# Reshaping a minibinder against dihydrofolate reductase

The target is a bacterial dihydrofolate reductase, the enzyme that reduces dihydrofolate to tetrahydrofolate. The site is formed largely by helices and loops and mixes hydrophobic with charged side chains. A 73-residue minibinder meets it mainly through its third helix.

Target sequence: MRIAMIAAMANNRVIGKDNKMPWHLPEDLKHFKAMTLGKPVVMGRKTFESIGRPLPGRHNIVISRQADYHIEGVSCVSSFEQAKQLVTDCDELVVIGGGQLYKEILPLADILYLTFIELTVDGDTFFPEWDDDSWTLQDKVNQVNAAQLQYSFNTFVRKC

Starting binder sequence: GNPDFEEAMEIFYEMKEEVDENPDVDIEEVLEVVDEIYEFYEDNPDLSEEEREEILEVLDDLLIYILYLRINQ

Predicted structure:
């Protein structure tokens, strides 16, 4: 089973500032939906609580160290290893955040689905650095939207 | 179709269009519409399968938007 991570970022790995996306890119929300629908998704407790509801059409797995954390319609586990043990019928598990979970799971990840947005903005939240020598760019799709924002969908695969 | 469904979907689609077109949408407005979707879904157990799928499509779009706003914090 492959461990995937999905994220979108501006230049210098900026993923957020002051509780806002520094960009407006609905095309990436559609891409997120396409890449995650029908797959198990793993998120931290704060990430789940920020949306408050499970994403439809996916096995939602939430990691929390709180012993009695329970949510109807969601698999609640205390570790990423427990999350992996719940997934038997899928080839791929997708980590959807937040930033601490990305940092913790990056050493275990096999695939990165990264959207790079050609925009330089100030940020206070960042995707973790990854080692270019450990990853192969398998696919890159360059795009431009109606507002002339350039972006790309990138798939990185970990080198054997 | 169900006239209450058509009226409700106009509200839900309006929020989706706002999210797609306006970078400054108030997240509290989006959350309110998400709650309205769940209330409508629970109050209308007799929705057709096609109607259920249409609602869930919009719900998914709005939840992903909320996720993106908050996951990047």
């Amino acid at each position: 089973m492959r461990i995937a991570m999905i994220a979108a970022m501006a230049n210098n790995r900026v993923i957020g500032k002051d509780n806002k996306m520094p960009w407006h890119l609905p095309e990436d929300l559609k891409h997120f939906k396409a890449m995650t629908l029908g797959k198990p998704v793993v998120m931290g407790r704060k990430t789940f609580e920020s949306i408050g509801r499970p994403l439809p059409g996916r096995h939602n797995i939430v990691i929390s160290r709180q012993a009695d954390y329970h949510i109807e319609g969601v698999s609640c586990v205390s570790s990423f290893e427990q999350a992996k043990q719940l997934v038997t019928d899928c080839d791929e598990l997708v980590v959807i955040g937040g930033g601490q979970l990305y940092k913790e799971i990056l050493p275990l990840a096999d695939i990165l689905y990264l959207t790079f947005i050609e925009l330089t903005v100030d940020g206070d939240t960042f995707f973790p650095e990854w080692d270019d020598d450990s990853w192969t760019l398998q696919d890159k799709v360059n795009q431009v939207n109606a507002a002339q924002l350039q972006y790309s969908f990138n798939t990185f695969v970990r080198k054997c | 179709g169900n006239p209450d469904f058509e009226e409700a979907m106009e509200i839900f689609y309006e929020m989706k269009e706002e999210v797609d077109e306006n970078p400054d949408v108030d997240i509290e407005e989006v959350l309110e519409v998400v709650d309205e979707i769940y209330e409508f879904y629970e109050d209308n157990p007799d929705l057709s399968e096609e109607e259920r799928e249409e609602i869930l499509e919009v719900l998914d779009d709005l939840l992903i938007y909320i996720l993106y706003l908050r996951i990047n914090q």

All structures and outcomes here are computed predictions, with no experimental test behind them. Each step makes substitutions in the parent sequence, meaning the best binder so far.

## Step 1: I64A and I71M

Binder Ile64, in helix 3, rests against target Leu29, Phe32 and Lys33, while Ile71, in the binder's tail, touches target Gly97. What do I64A and I71M do together?

Predicted binding is greatly reduced, and the parent sequence stays. Ala64 reaches only target Phe32, and Met71 lies against target Met21. Lost hydrophobic contact at position 64 is a likely cause, though the methionine may contribute.

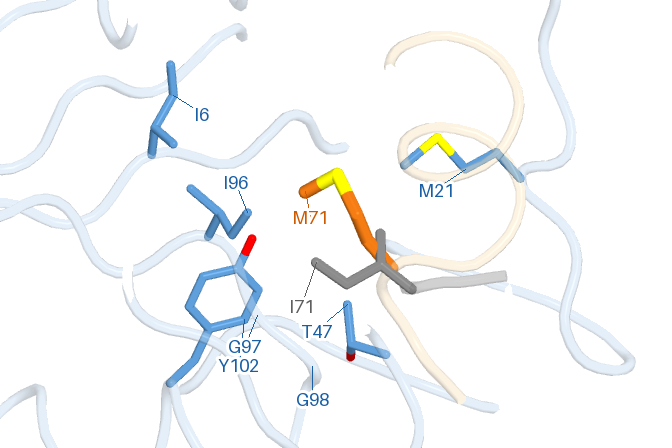
I71M, with the old side chain gray, the new one orange and target residues, including Met21, Thr47 and Gly97, blue. In every panel, a dashed line is a polar contact in that particular model; only those that persist from model to model count as bonds in the text.

## Step 2: Y38H and Y68F

In helix 2, binder Tyr38 leans on target Arg53. In helix 3, Tyr68 sits among target Met21, Asp28, Leu29 and Phe32, hydrogen bonding to Asp28. How does a design with Y38H and Y68F rank?

It ranks better and becomes the parent sequence. His38 adds a hydrogen bond to target Arg53, and Phe68 keeps the tyrosine's neighbors without the bond to Asp28. The new bond may help, or the hydroxyl may have cost more to bury than it returned.

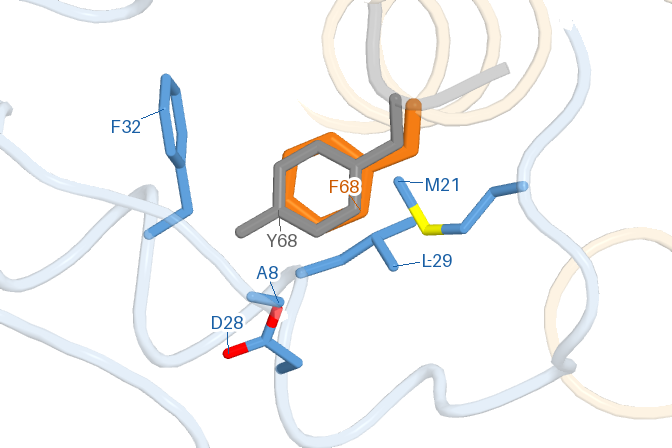
Y68F among target Met21, Asp28, Leu29 and Phe32.

## Step 3: D20E and E21R

At the end of helix 1, binder Asp20 hydrogen bonds through its backbone to target His24, which binder Glu21 only grazes. What follows from D20E and E21R?

Predicted binding is essentially unchanged, so neither is kept. Glu20 retains the bond and touches target Pro26, while Arg21 remains peripheral. A backbone bond plausibly works with either acidic side chain.

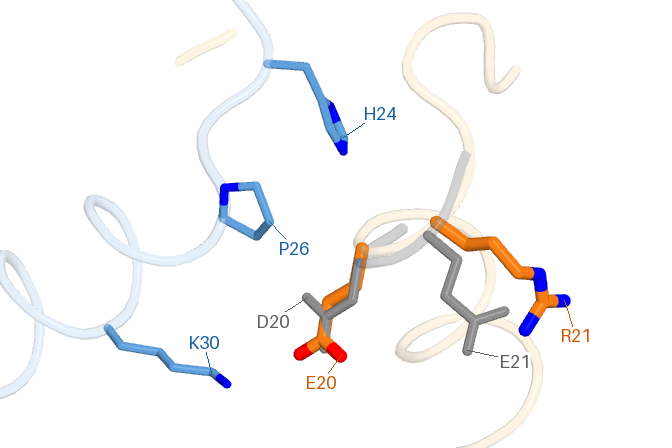
D20E and E21R near target His24, Pro26 and Lys30.

## Step 4: N22S and E57Q

Binder Asn22, in a loop, brushes target His24, and Glu57, in helix 3, has marginal contact with target Lys33. How do N22S and E57Q fare?

The design ranks about the same, and the parent sequence stands. Gln57 hydrogen bonds to target Lys33, and binder Gln73 gains a bond to target Asn19. Such bonds may add little because water competes for them.

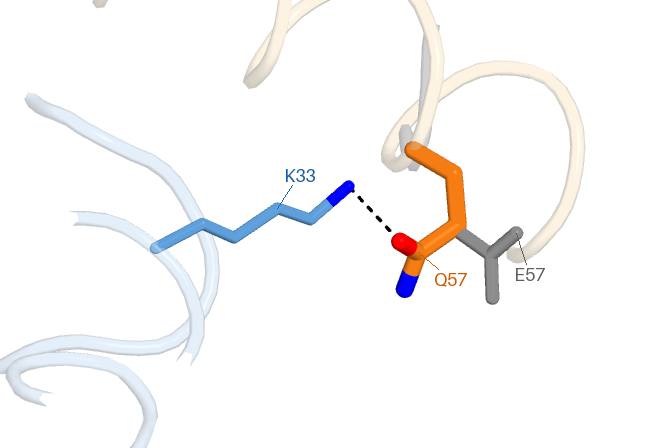
E57Q beside target Lys33.

## Step 5: D60E and L63G

In helix 3, binder Asp60 forms a salt bridge with target Arg58 and touches Lys33 and Pro56. Binder Leu63 lies against target Arg53 and Leu55. What is the effect of D60E and L63G?

This design ranks far worse and is dropped. Neither new residue can be placed reliably, so their contacts are unknown. Glycine removes a hydrophobic side chain and may loosen the helix, while the longer glutamate could misalign the salt bridge.

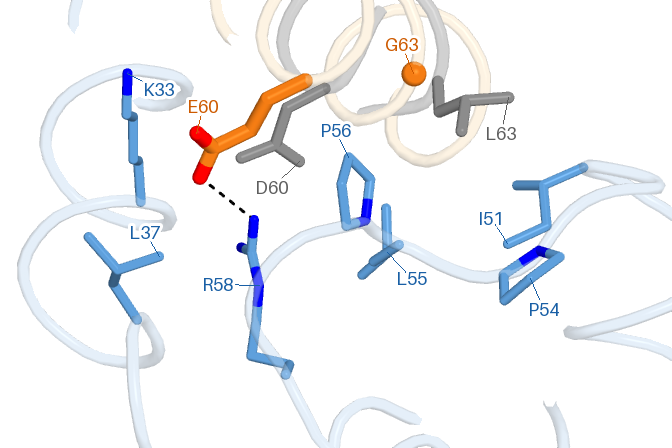
D60E and L63G with target Lys33, Leu55, Pro56 and Arg58.

## Step 6: P23D and F68N

The binder's loop residue Pro23 touches target His24, and its Phe68 contacts target Met21, Asp28, Leu29 and Phe32. Where do P23D and F68N leave the design?

Predicted binding is sharply reduced, and both are discarded. Asp23 still meets target His24, but Asn68 loses target Asp28 and Phe32. New contacts from binder Ile71 to target Ile15 and Met21 do not compensate. Asparagine is probably too short for this pocket, and losing proline may also slacken the loop.

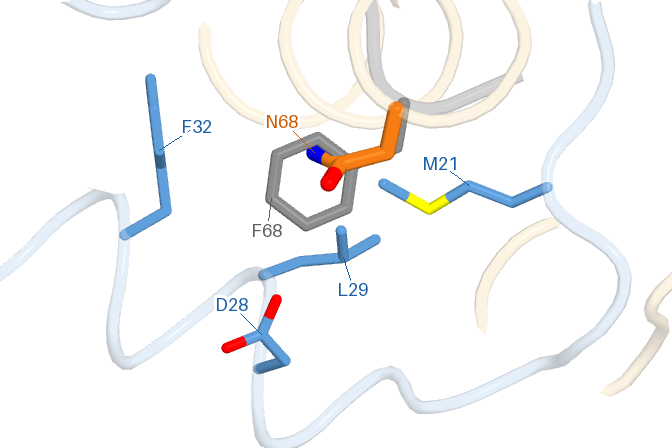
F68N among target Met21, Asp28, Leu29 and Phe32.

## Step 7: V19A and F68Y

Binder Val19, in helix 1, scarcely reaches target His24, while Phe68 occupies the pocket beside target Asp28. What happens with V19A and F68Y?

The result ranks worse and is set aside. Tyr68 restores the hydrogen bond to target Asp28 and binder Leu63 picks up target Ile51, but binder Arg70 loses its bond to the backbone of target Ser50. Like step 2, this suggests that phenylalanine suits the pocket better than tyrosine, although neither step isolates that substitution.

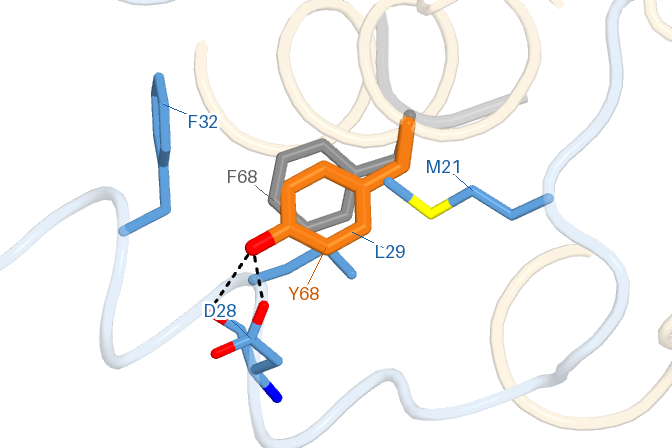
F68Y with target Met21, Asp28, Leu29 and Phe32.

## Step 8: L63I and R70Q

Binder Leu63 contacts target Arg53 and Leu55. At the end of helix 3, Arg70 touches target Ser50 and hydrogen bonds to its backbone. How do L63I and R70Q affect predicted binding?

It is reduced, so the parent sequence remains. Ile63 trades target Arg53 for Ile51 while keeping Leu55, and Gln70 touches target Ser50 without the bond. Either the lost bond or isoleucine's different branching could be responsible.

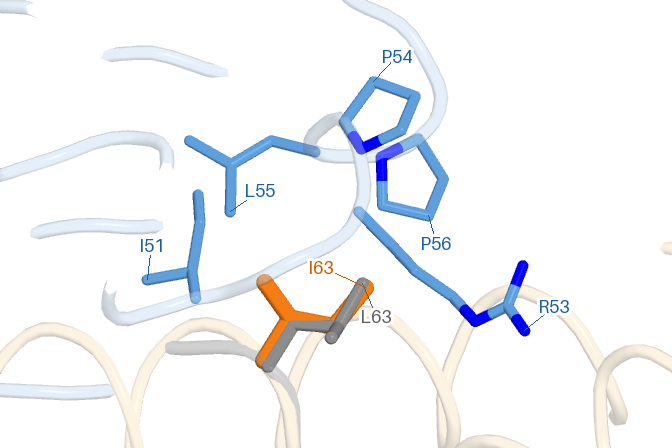
L63I beside target Ile51, Arg53 and Leu55.

## Step 9: H38L and L67A

Binder His38 hydrogen bonds to target Arg53, and Leu67, in helix 3, nestles against target Phe32 and Ile51. What comes of H38L and L67A?

The pair ranks far worse and is not kept. Leu38 touches target Arg53 without a hydrogen bond, and Ala67 loses target Phe32, though binder Leu63 gains target Ile51. A gap beside Phe32 probably adds to the cost of the missing bond.

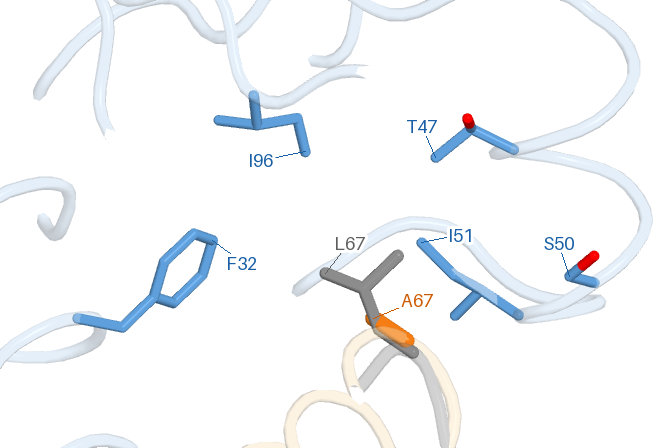
L67A near target Phe32, Ile51 and Ile96.

## Step 10: P23Y and D60Q

Binder Pro23 sits against target His24, while Asp60 pairs with target Arg58 and touches Lys33 and Pro56. How does a design with P23Y and D60Q compare?

Predicted binding is reduced, leaving the parent sequence in place. Tyr23 adds contact with target Trp23, and Gln60 keeps its neighbors but offers target Arg58 a hydrogen bond in place of the salt bridge. The charge pairing may matter more than the added contact.

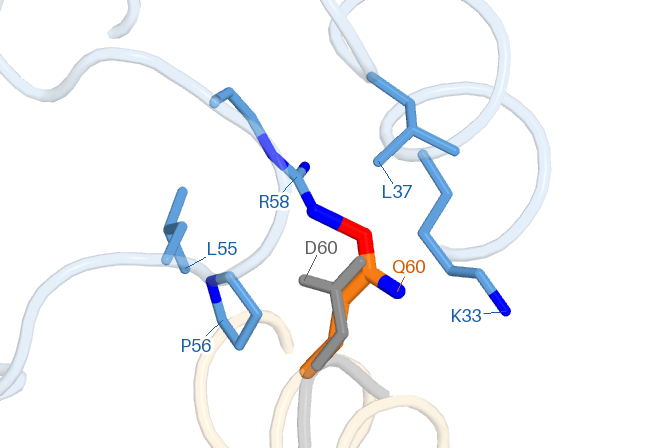
D60Q with target Lys33, Pro56 and Arg58.

## Step 11: Y65F and I71G

Binder Tyr65, in helix 3, touches target Leu29, and Ile71 now only skims target Thr47 and Ile96. What do Y65F and I71G bring?

Predicted binding is improved, and both carry forward. Phe65 keeps target Leu29, while the Gly71 backbone hydrogen bonds to target Thr47. Binder Val19 also gains a backbone bond to target His24, and binder Asp20 meets target Pro26. Glycine may let the tail settle closer, though its share cannot be separated from that of Phe65.

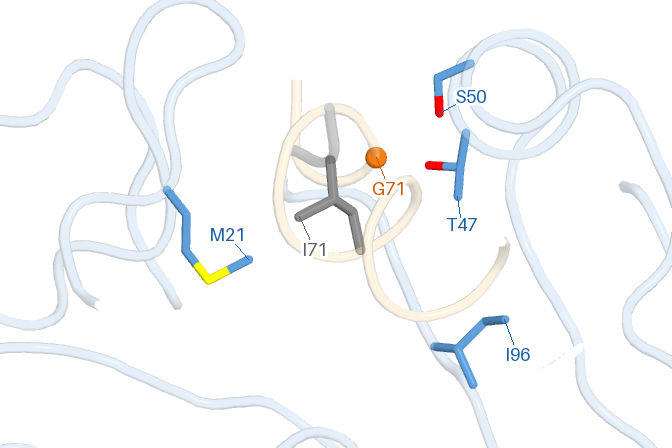
I71G near target Met21, Thr47, Ser50 and Ile96.

## Step 12: D20P and R70Y

Binder Asp20 touches target Pro26 and makes a backbone bond to His24, while binder Arg70 bonds to the backbone of target Ser50. How do D20P and R70Y rank?

They rank far worse and are dropped. Pro20 keeps the bond but loses target Pro26, and Tyr70 leaves target Ser50 for Lys20. Binder Val19 and Leu59 lose their links to target His24 and Pro56, respectively, although binder Leu63 gains target Ile51. Proline may distort helix 1, and the Ser50 bond may again be missed.

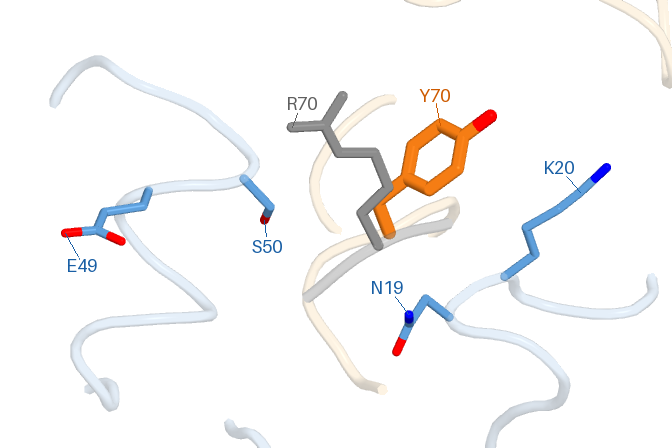
R70Y beside target Asn19, Lys20, Glu49 and Ser50.

## Step 13: V19A and I64V

The backbone of binder Val19 bonds to target His24, and Ile64 spans target Leu29, Phe32 and Lys33. What results from V19A and I64V?

Predicted binding is reduced, and the parent sequence holds. Ala19 keeps its bond and binder Leu69 gains a backbone bond with target Met21, but Val64 no longer reaches target Lys33. As in step 1, a smaller residue 64 seems to underfill its space, though V19A also features in the decline at step 7.

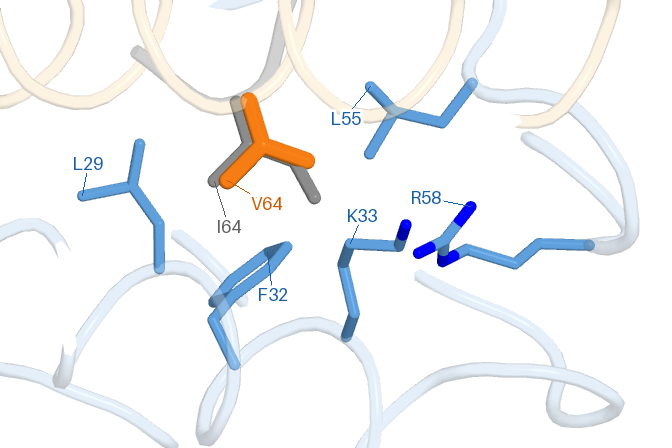
I64V against target Leu29, Phe32 and Lys33.

## Step 14: V34R and L63Y

Binder Val34, in helix 2, touches target Arg53, and Leu63 touches target Arg53 and Leu55. What happens after V34R and L63Y?

The design ranks far worse and is discarded. Arg34 bonds to the backbone of target Ile51 but brings positive charge close to Arg53. Tyr63 exchanges target Leu55 for Pro56, which binder Leu59 loses. Repulsion and crowding plausibly outweigh a new salt bridge between binder Asp60 and target Lys33.

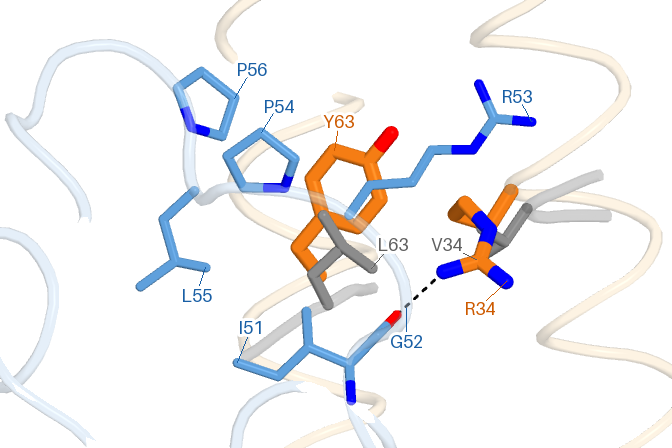
L63Y and V34R around target Ile51, Arg53, Leu55 and Pro56.

## Step 15: E21R and L69R

Binder Glu21 hardly meets target His24, while Leu69, in helix 3, rests on target Lys20 and Met21. How does predicted binding respond to E21R and L69R?

It is about unchanged, and neither is adopted. Both arginines make only glancing contact. Binder Val19 loses its bond to target His24, and binder Asp20 loses target Pro26, suggesting that these peripheral contacts contribute little.

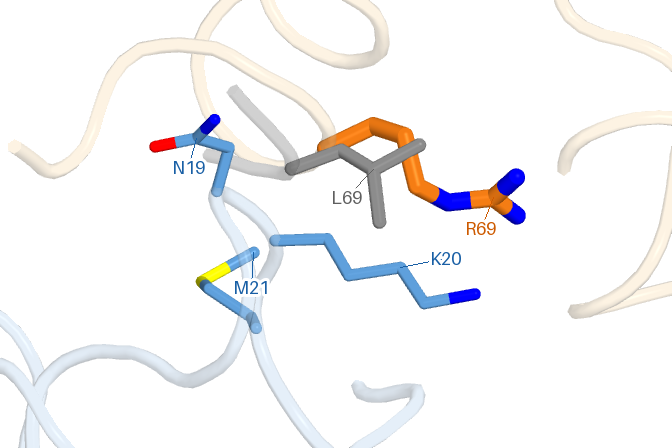
L69R near target Asn19, Lys20 and Met21.

## Step 16: E10R and F68K

Binder Glu10, in helix 1, has no lasting target contact, while Phe68 lies among target Met21, Asp28, Leu29 and Phe32. What do E10R and F68K do?

The design ranks better and becomes the parent sequence. Lys68 keeps the hydrophobic neighbors and forms a salt bridge with target Asp28. Binder Leu69 and Asn72 gain backbone bonds with target Met21 and Gly99, respectively. Unlike asparagine, lysine probably has the length to line the pocket, along with a matching charge. Arg10 makes no consistent contact, but an indirect contribution remains possible.

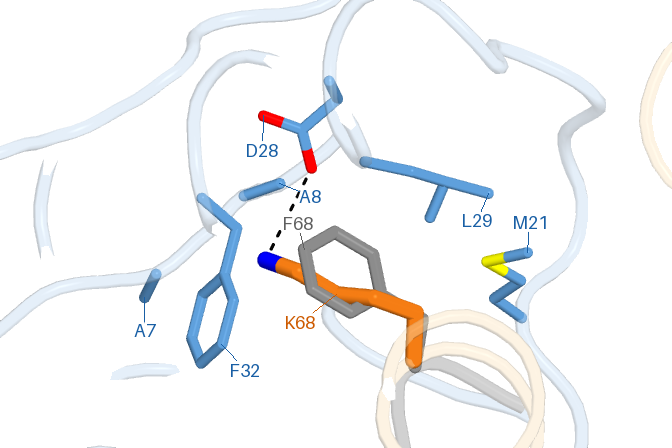
F68K among target Met21, Asp28, Leu29 and Phe32.

## Step 17: L31Q and D35N

In helix 2, binder Leu31 has no regular target partner, and Asp35 forms a salt bridge with target Arg53. How do L31Q and D35N fare?

Predicted binding is roughly unchanged, so the parent sequence stays. Gln31 brushes target Ser50 and Ile51, and Asn35 hydrogen bonds to target Arg53, perhaps an adequate replacement. Binder Phe65 loses target Met21 and binder Arg70 loses target Ser50; the contacts do not explain why this costs so little.

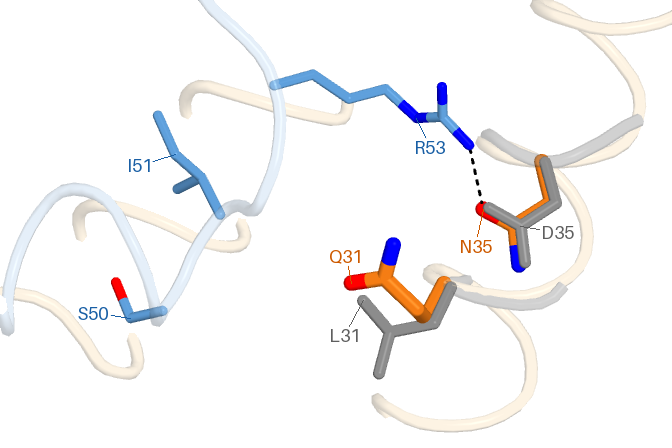
D35N and L31Q near target Ser50, Ile51 and Arg53.

## The best design

The design from step 16 ranks far better than the start, and its interface is predicted with confidence. Its net substitutions are E10R, Y38H, Y65F, Y68K and I71G.

Final binder sequence: GNPDFEEAMRIFYEMKEEVDENPDVDIEEVLEVVDEIHEFYEDNPDLSEEEREEILEVLDDLLIFILKLRGNQ

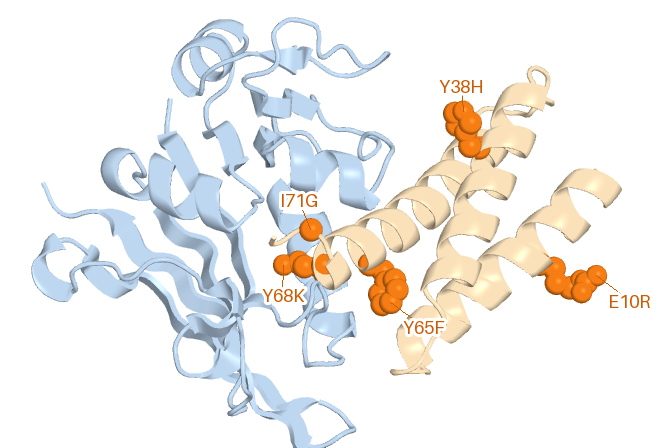
The final complex, with the target pale blue, the binder pale orange and side chains that differ from the start as orange spheres.

## What this target wants from a binder

Because substitutions come in pairs, preferences at single positions are inferences. The predictions favor a hydrophobic face on helix 3, with binder Leu63, Ile64, Phe65 and Leu67 covering target Met21, Leu29, Phe32, Ile51 and Leu55. Matched charges flank it: binder Asp60 for target Arg58, and the long Lys68 for target Asp28. They also favor polar partners for target Arg53 at binder positions 35 and 38, and glycine at 71. Arginine fares best of the residues tried at 70, although its bond to target Ser50 is not always needed.

Binder positions 21, 22, 57 and 69 appear tolerant. The predictions argue against shrinking 64 or 67, reshaping 63, neutralizing 60, or placing a short polar residue at 68, a proline at 20 or a positive charge beside target Arg53.